Interviewer: The target is an ABC transporter ATPase from Bacteroidota, or possibly one domain of it: MQAYTWIYSLNTPLDEANAQALQADFDQFTSQWKSHGTPVDGLIRLAHGRFVIIQADPAVPRPSGCSIDSLKRAVAQILQHHGLESLDAAYIGYRDAQGHIQFVHFKQLPQLIAKGEIGPDTLVFDHSLDQSDDLSKWEVPLRQSWMSRYLSVKQ

The starting design is a 64-residue minibinder: MSEEILDILPDFDHSKEVRRALKKILKGDDPSDDEMFDAVVEVMANSDLSNDESRIIMRVLRRL

Predicted starting complex, target first:
């Protein structure tokens, strides 16, 4: 069964307790959503303490923008209650040398590449994925992402 | 050449705004792939695009 996937980056990392509290609020909304008889059977998941993933079940004929919009609005409201915001799509997630997830504005990528902090084998979170996403292709080496052009920059 | 590159952008809610901004940056010169990449990235950073719209733009960037 094919799923629709949306991925949002959080402005701050969450420790385990805060991640559990946030997930519990997402789960509560999802349960209430189903009780309203809406054809979209959606799931909201926190990943890596840094990303919110919305997955809707396409078992119903192509979901209306209204159903998906309701999930997106709920995520925004729940994040606000936790003092969190999603990052602008221009912020790029990558794993540093210690494996920790860092975010930088894409305009800073050439500088980080020149410093050697980011390179072709650096794992990045590529949000250009299609809606039928295989999430095993979400975290990929930079050379395999939309950002690979930055590796050919004439520094 | 820039008009052909602008034709590869798919339609989406703000696609006309993006095309208009690209035309201003590129000025109808024959841009290199690097110049086109930089222009598209600059427009994406300075536009109020949704995450879905930004993903569409990122797929275009991937093909440049």
């Amino acid at each position: 069964m094919q799923a629709y996937t949306w991925i949002y980056s959080l402005n701050t990392p969450l420790d385990e307790a805060n991640a559990q509290a946030l997930q519990a609020d997402f789960d509560q909304f999802t349960s209430q959503w189903k009780s309203h008889g809406t054809p979209v059977d959606g799931l909201i998941r926190l990943a890596h303490g840094r990303f919110v993933i919305i997955q809707a079940d396409p078992a119903v004929p192509r979901p209306s923008g209204c159903s998906i919009d309701s999930l997106k609005r709920a995520v925004a409201q729940i994040l606000q209650h936790h003092g969190l915001e999603s990052l602008d799509a221009a912020y790029i997630g990558y794993r540093d040398a210690q494996g920790h997830i860092q975010f930088v504005h894409f305009k800073q990528l050439p500088q980080l590449i020149a410093k050697g902090e980011i390179g072709p084998d650096t794992l990045v979170f590529d949000h250009s994925l299609d809606q039928s996403d295989d999430l095993s292709k979400w975290e990929v080496p930079l050379r395999q992402s939309w950002m690979s052009r930055y590796l050919s920059v004439k520094q | 050449m820039s008009e052909e590159i602008l034709d590869i952008l798919p339609d989406f809610d703000h696609s006309k705004e993006v095309r208009r901004a690209l035309k201003k940056i590129l000025k109808g010169d024959d841009p290199s792939d690097d110049e086109m990449f930089d222009a598209v990235v600059e427009v994406m950073a300075n536009s109020d695009l949704s995450n879905d719209e930004s993903r569409i733009i990122m797929r275009v960037l991937r093909r440049l």

How does it sit?

Designer: Every structure and binding effect here is computed, not measured. The binder's third helix lays Phe37, Val41, Met44 and Ala45 across the target's Phe106, Trp146 and Tyr150, with Asp34 and Glu42 pairing with target Arg149 and Lys107. Its fourth helix meets Trp146 through Met58, Leu61 and Arg62, and runs along the target's His127 loop.

Interviewer: What happens with binder Phe37 to Met and Leu64 to Tyr?

Designer: The predicted effect is negative. Phe37 rests against target Trp146, Arg149 and Tyr150, while terminal Leu64 hydrogen-bonds to Arg149 through its backbone. The mutant cannot be placed reliably, perhaps because methionine lacks a flat ring.

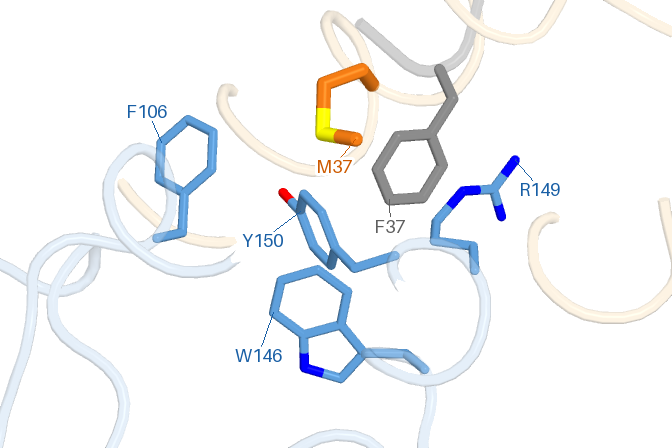
Phe37 to Met near target Trp146, Arg149 and Tyr150, with the old side chain gray, the new one orange and target residues blue. These views use one predicted model apiece and draw its polar contacts as dashes; the text follows the consensus of the predictions, so the two can differ.

Interviewer: And Phe37 to Leu, Val41 to Asp and Ala45 to Val?

Designer: Negative, by prediction, with no dependable placement. Val41 and Ala45 both touch target Phe106, and a charge at 41 may be costly beside that ring.

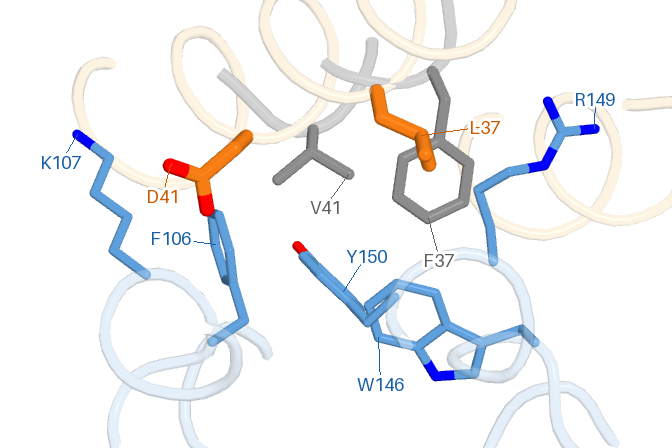
Phe37 to Leu and Val41 to Asp, overlaid on the earlier pose near target Phe106 and Tyr150.

Interviewer: Phe37 to Tyr, Asp52 to Leu and Leu64 to Trp?

Designer: The prediction is negative and the binding mode uncertain. Tyrosine keeps a ring at 37, but leucine cannot reproduce Asp52's salt bridge to target Lys72 or its hydrogen bond to Trp6.

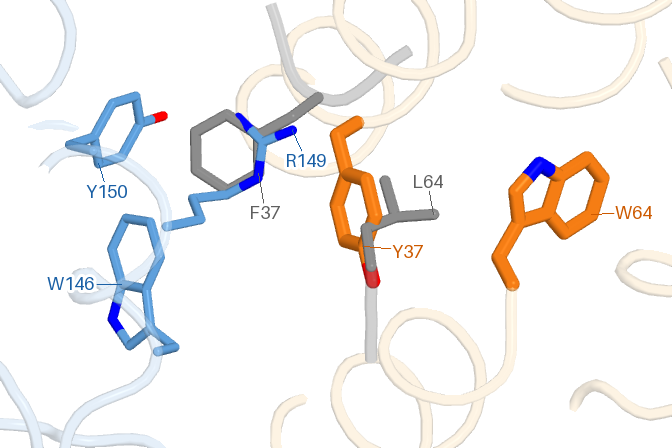
Phe37 to Tyr and Leu64 to Trp near target Trp146, Arg149 and Tyr150.

Interviewer: What about Asp38 to Ile, Asn51 to Ser and Ser54 to Phe?

Designer: The predicted effect is positive, making this the running best. Asp38 has no steady partner, whereas Ile38 meets target Val153. Position 51 trades contact with Tyr8 for a hydrogen bond to Ala89's backbone. Ser54 only grazes Ala89, but Phe54 covers Ala89, Ala90 and Phe106. The added nonpolar contact plausibly outweighs losing Glu42's salt bridge, though no edit can be credited alone.

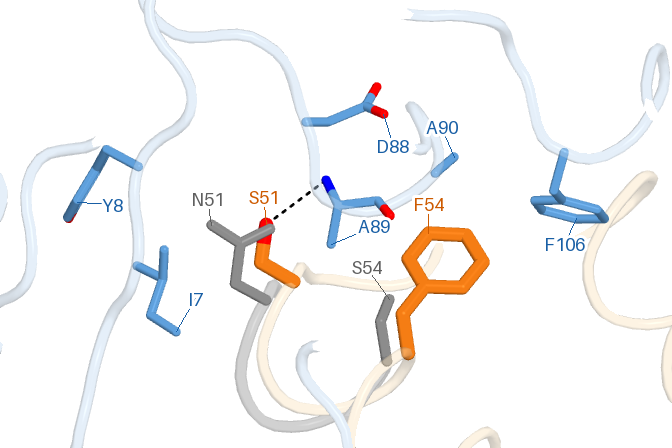
Ser54 to Phe and Asn51 to Ser near target Tyr8, Ala89, Ala90 and Phe106.

Interviewer: From there, Ala45 to Glu, Ser51 to Ala and Leu61 to Phe?

Designer: A strongly negative prediction, without a trustworthy pose. Ala51 lacks the hydroxyl that can bond to target Ala89. The other edits enlarge side chains already touching the target, at Phe106 and Lys107 for position 45 and at Trp146 for 61.

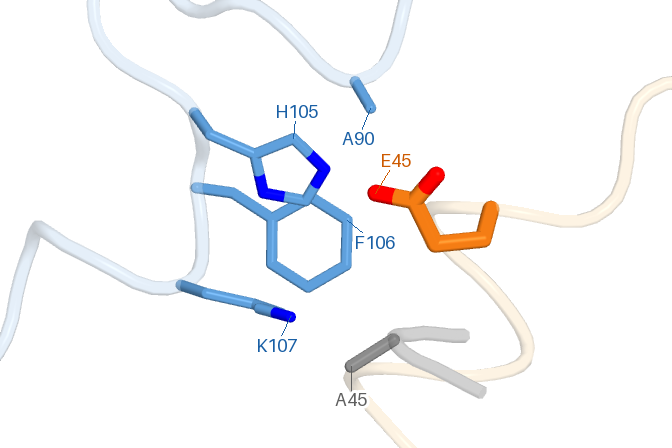
Ala45 to Glu, overlaid on the earlier pose near target Phe106 and Lys107.

Interviewer: Met44 to Val, Asp52 to Val and Arg62 to Tyr?

Designer: The computed effect is sharply negative, and the pose is unresolved. Met44 touches target Phe106, and Asp52 only brushes Trp6 and Lys72. Arg62 may be the greater loss: it pairs with Asp126, bonds to Gln144's backbone and lies against Trp146, and tyrosine has no positive charge.

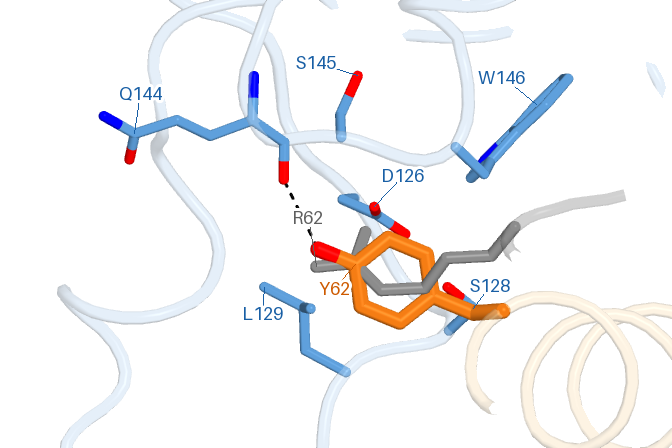
Arg62 to Tyr near target Asp126, Gln144 and Trp146.

Interviewer: Phe37 to Leu, Leu61 to Met and Leu64 to Met?

Designer: Heavily negative, as predicted, with no reliable docking. All stay hydrophobic, so the patch around target Trp146 and Arg149 may be particular about shape.

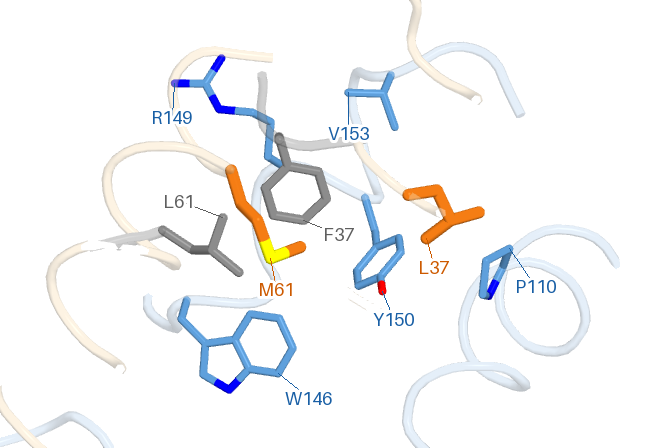
Phe37 to Leu and Leu61 to Met, overlaid on the earlier pose near target Trp146, Arg149 and Tyr150.

Interviewer: Arg55 to Leu, Arg62 to Phe and Leu64 to Met?

Designer: The predicted effect is large and negative, leaving the placement in doubt. Leucine cannot supply Arg55's hydrogen bond to the backbone of target Ile7, and phenylalanine cannot pair with Asp126. Either might matter, as might reshaping position 64 beside Arg149.

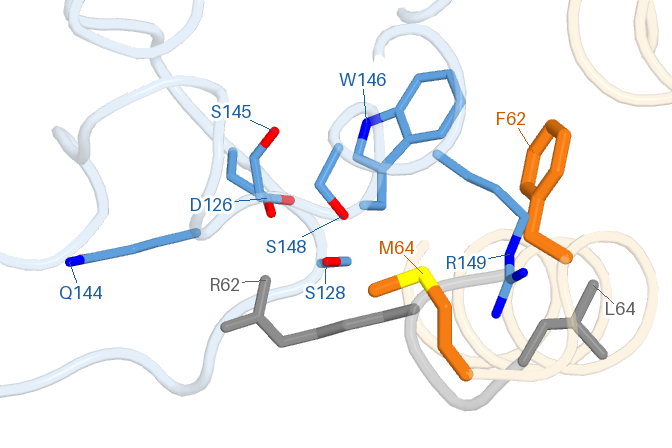
Arg62 to Phe and Leu64 to Met, overlaid on the earlier pose near target Asp126, Trp146 and Arg149.

Interviewer: Ala45 to Asp, Arg55 to Leu and Met58 to Ala?

Designer: This mutant's predicted effect is positive, and it becomes the running best. Asp45 still touches target Phe106 and Lys107, and adds a salt bridge to the lysine. Leu55 gives up the Ile7 bond but nestles against Ala89, His127 and Ser128. Ala58 releases Ser128 and keeps Trp146, which Met44 and Phe54 now reach too, while Val41 and Met44 ease off Phe106. Leu55 also appears in the previous mutant, so its neighbours probably matter, and the small Ala58 may make room for it.

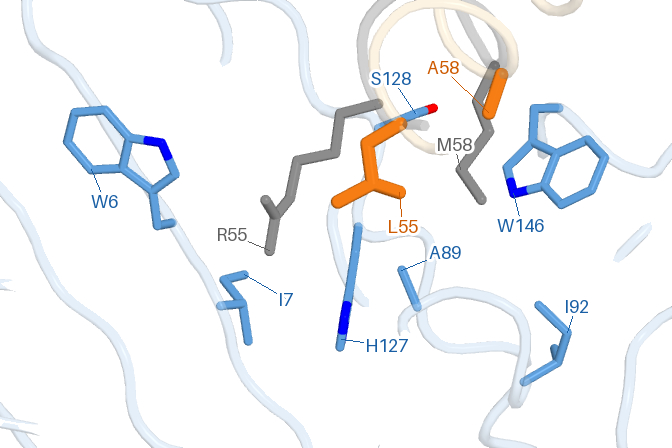
Arg55 to Leu and Met58 to Ala near target Ala89, His127, Ser128 and Trp146.

Interviewer: Building on that, Val41 to Leu, Leu55 to Phe and Ala58 to Tyr?

Designer: The prediction turns strongly negative, with no settled pose. All three grow, and rings at 55 and 58 may crowd the space between target Ser128 and Trp146.

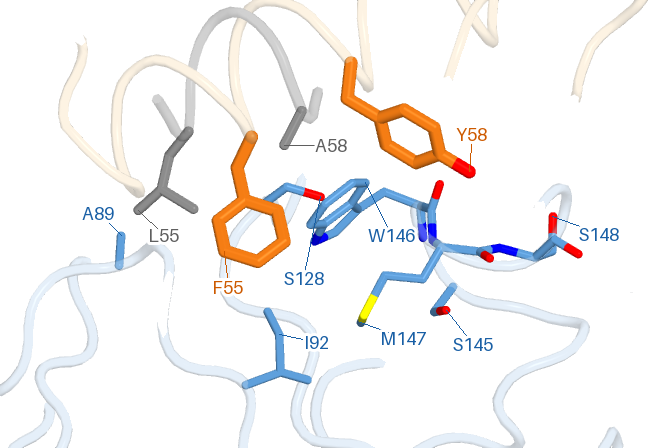
Leu55 to Phe and Ala58 to Tyr, overlaid on the earlier pose near target Ala89, Ser128 and Trp146.

Interviewer: Asp45 to Phe, Phe54 to Asp and Arg63 to Tyr?

Designer: Very negative in the prediction, and the arrangement is unclear. The edits remove the charges pairing with target Lys107 and Asp130. They also put a carboxylate where Phe54 sits among nonpolar groups, which is probably costly.

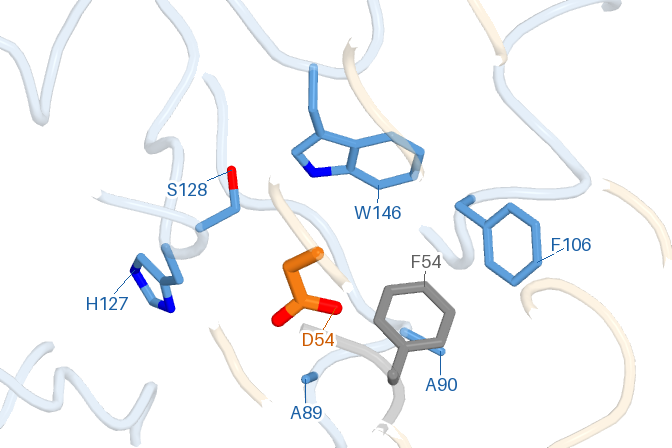
Phe54 to Asp, overlaid on the earlier pose near target Ala89, Ala90, Phe106 and Trp146.

Interviewer: Leu55 to Tyr, Ala58 to Asp and Leu64 to Glu?

Designer: A large negative effect is predicted, again without a credible pose. Tyr55 may be too bulky for the target's His127 loop, and Asp58 brings charge to a spot facing Trp146. Glu64 could in principle pair with Arg149, but nothing shows that it does.

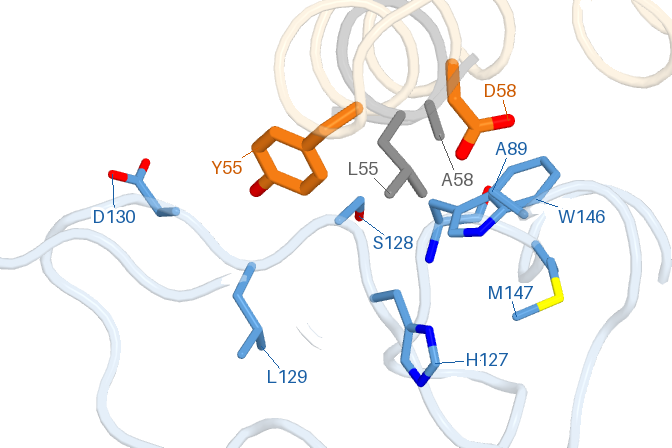
Leu55 to Tyr and Ala58 to Asp, overlaid on the earlier pose near target His127, Ser128 and Trp146.

Interviewer: Phe54 to His and Arg63 to Ala?

Designer: The predicted effect is steeply negative. His54 keeps target Ala90 and Phe106 but loses Ala89 and Trp146, suggesting that a smaller, polar ring fills this site poorly. Ala63 also forfeits the Asp130 salt bridge, so the cause may be shared.

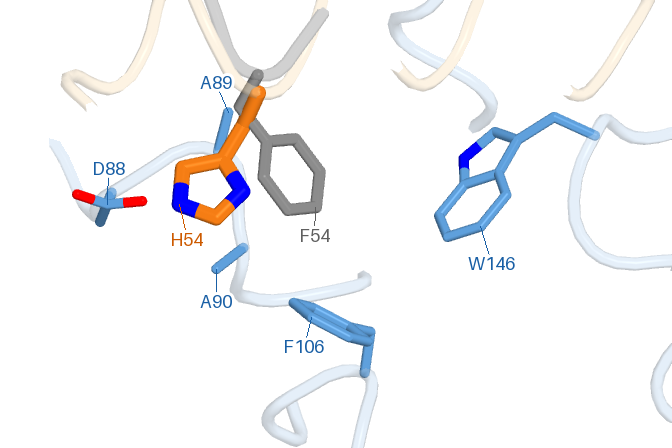
Phe54 to His near target Ala89, Ala90, Phe106 and Trp146.

Interviewer: Asp29 to Lys and Asn46 to Asp?

Designer: Positive, by prediction, so this is the new running best. Neither position, in a loop and the third helix respectively, holds a steady target contact before or after. Binder Arg62 swaps a salt bridge with target Asp133 for a hydrogen bond to Ser128, but the contacts don't really explain the gain.

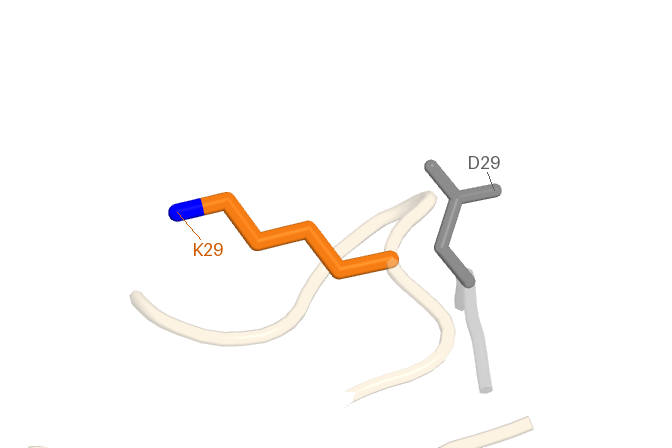
Asp29 to Lys, with no target residue close enough to draw.

Interviewer: On that design, Val41 to Leu and Ser47 to Ala?

Designer: The predicted effect is negative. Leu41 adds target Phe106 and Trp146 to valine's Tyr150 contact, while loop position 47 stays unengaged. Yet binder Met44 loses Trp146 and Arg62 loses Ser128, so the larger side chain may disturb the fit elsewhere.

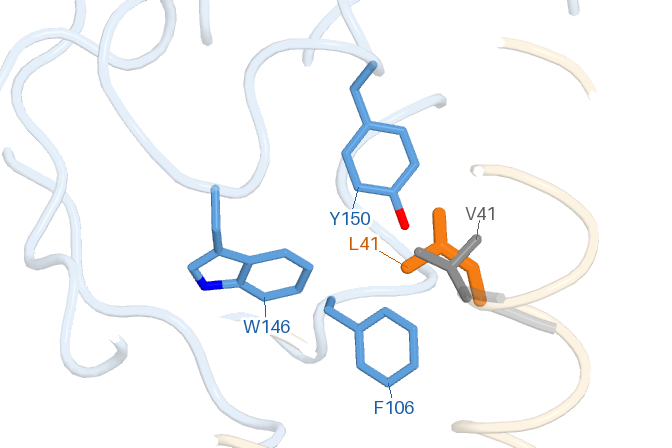
Val41 to Leu near target Phe106, Trp146 and Tyr150.

Interviewer: Ser2 to Arg, Ile25 to Leu and Glu53 to Asp?

Designer: The computed effect is negative. None of these positions steadily touches the target in either form, so the contacts offer no explanation.

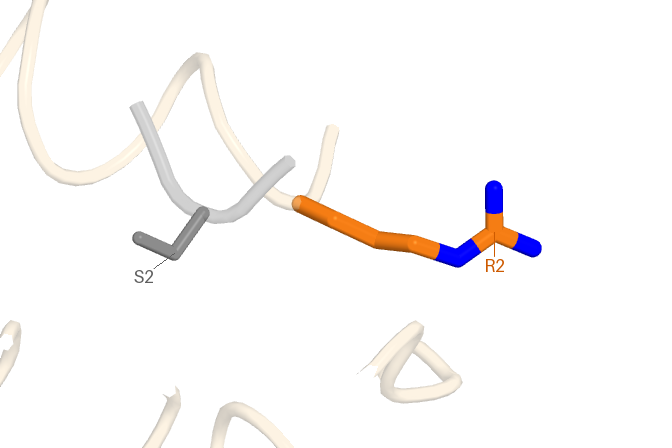
Ser2 to Arg, with the old binder overlaid on the new pose and no target residue close enough to draw.

Interviewer: Glu3 to Lys, Asp48 to Gly and Leu64 to Asn?

Designer: The predicted effect is about neutral, and the running best stays. Positions 3 and 48 remain unengaged. Asn64 only skims target Arg149, and Arg62 loses Ser128, but new salt bridges from Arg62 to Asp133 and Arg63 to Asp130 may compensate.

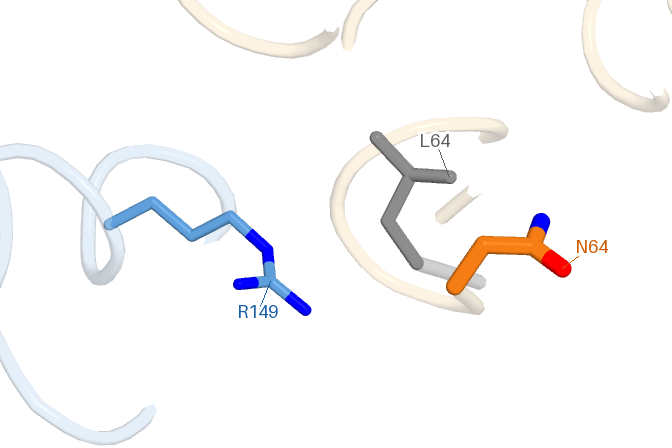
Leu64 to Asn beside target Arg149.

Interviewer: Ile38 to Trp, Met44 to Lys and Phe54 to Tyr?

Designer: Strongly negative in prediction, with no firm placement. Trp38 adds bulk at target Val153, Lys44 brings charge toward Trp146, and Tyr54 adds a hydroxyl in a largely nonpolar site. Any of them could be responsible.

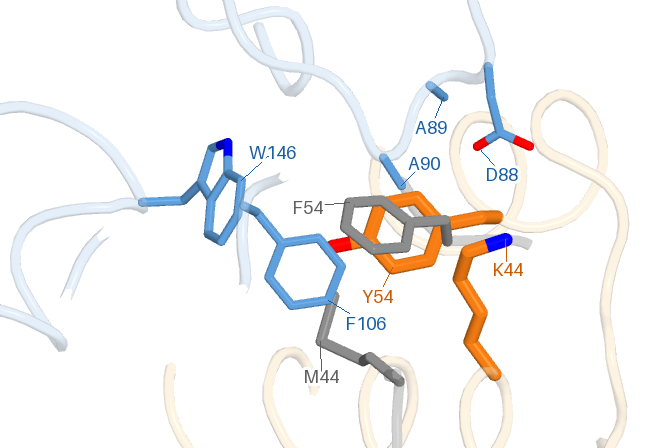
Phe54 to Tyr and Met44 to Lys near target Ala89, Phe106 and Trp146.

Interviewer: Val18 to Ala and Val41 to Leu?

Designer: The prediction is negative by a wide margin. Leu41 touches target Phe106 as well as Tyr150, and Arg62 again loses Ser128. Position 18 makes no steady target contact, so shrinking it may loosen the binder's own fold, though that is conjecture.

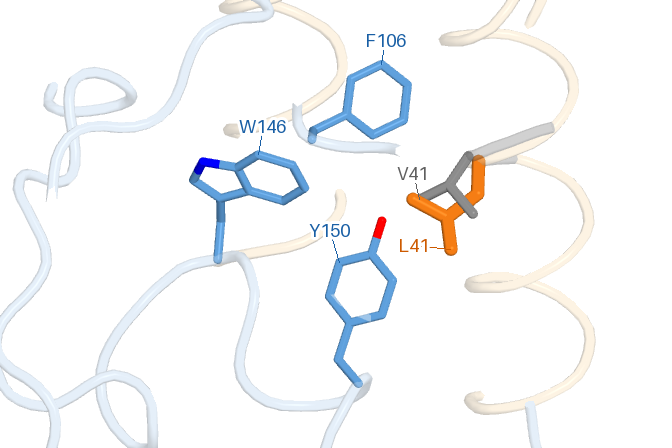
Val41 to Leu beside target Phe106, Trp146 and Tyr150.

Interviewer: Which design comes out on top?

Designer: The one carrying Asp29 to Lys, Asp38 to Ile, Ala45 to Asp, Asn46 to Asp, Asn51 to Ser, Ser54 to Phe, Arg55 to Leu and Met58 to Ala. Its predicted binding is far better than the start's, and its interface is modelled with confidence: MSEEILDILPDFDHSKEVRRALKKILKGKDPSDDEMFIAVVEVMDDSDLSSDEFLIIARVLRRL

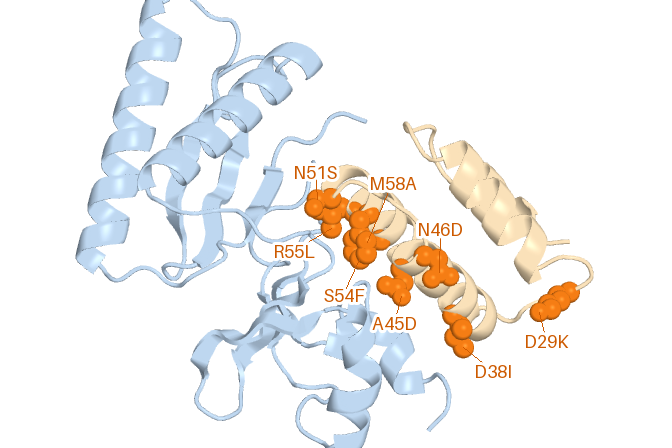
The final complex, with the target pale blue, the binder pale orange and side chains that differ from the start as orange spheres.

Interviewer: So what does this target want?

Designer: The predictions favor a nonpolar centre around target Phe106, Trp146 and Tyr150, supplied by binder Phe37, Val41, Met44, Phe54, Leu61 and a small Ala58. Ile38 covers target Val153, and Leu55 fits against Ala89, His127 and Ser128.

Around that centre, they favor matched polar groups: binder Asp33 and Asp34 at target Arg149, Asp45 near Lys107, Asp52 at Lys72, Ser51 at Ala89's backbone, and Arg59 and Arg62 along the loop by Asp126 and Ser128.

They disfavor mutants that replace Phe37, Phe54 or Arg62, enlarge position 41, put rings at 55 or 58, or bring charge into the centre. Because the edits come in groups, these preferences rest on combinations, and whether any design really binds is unknown.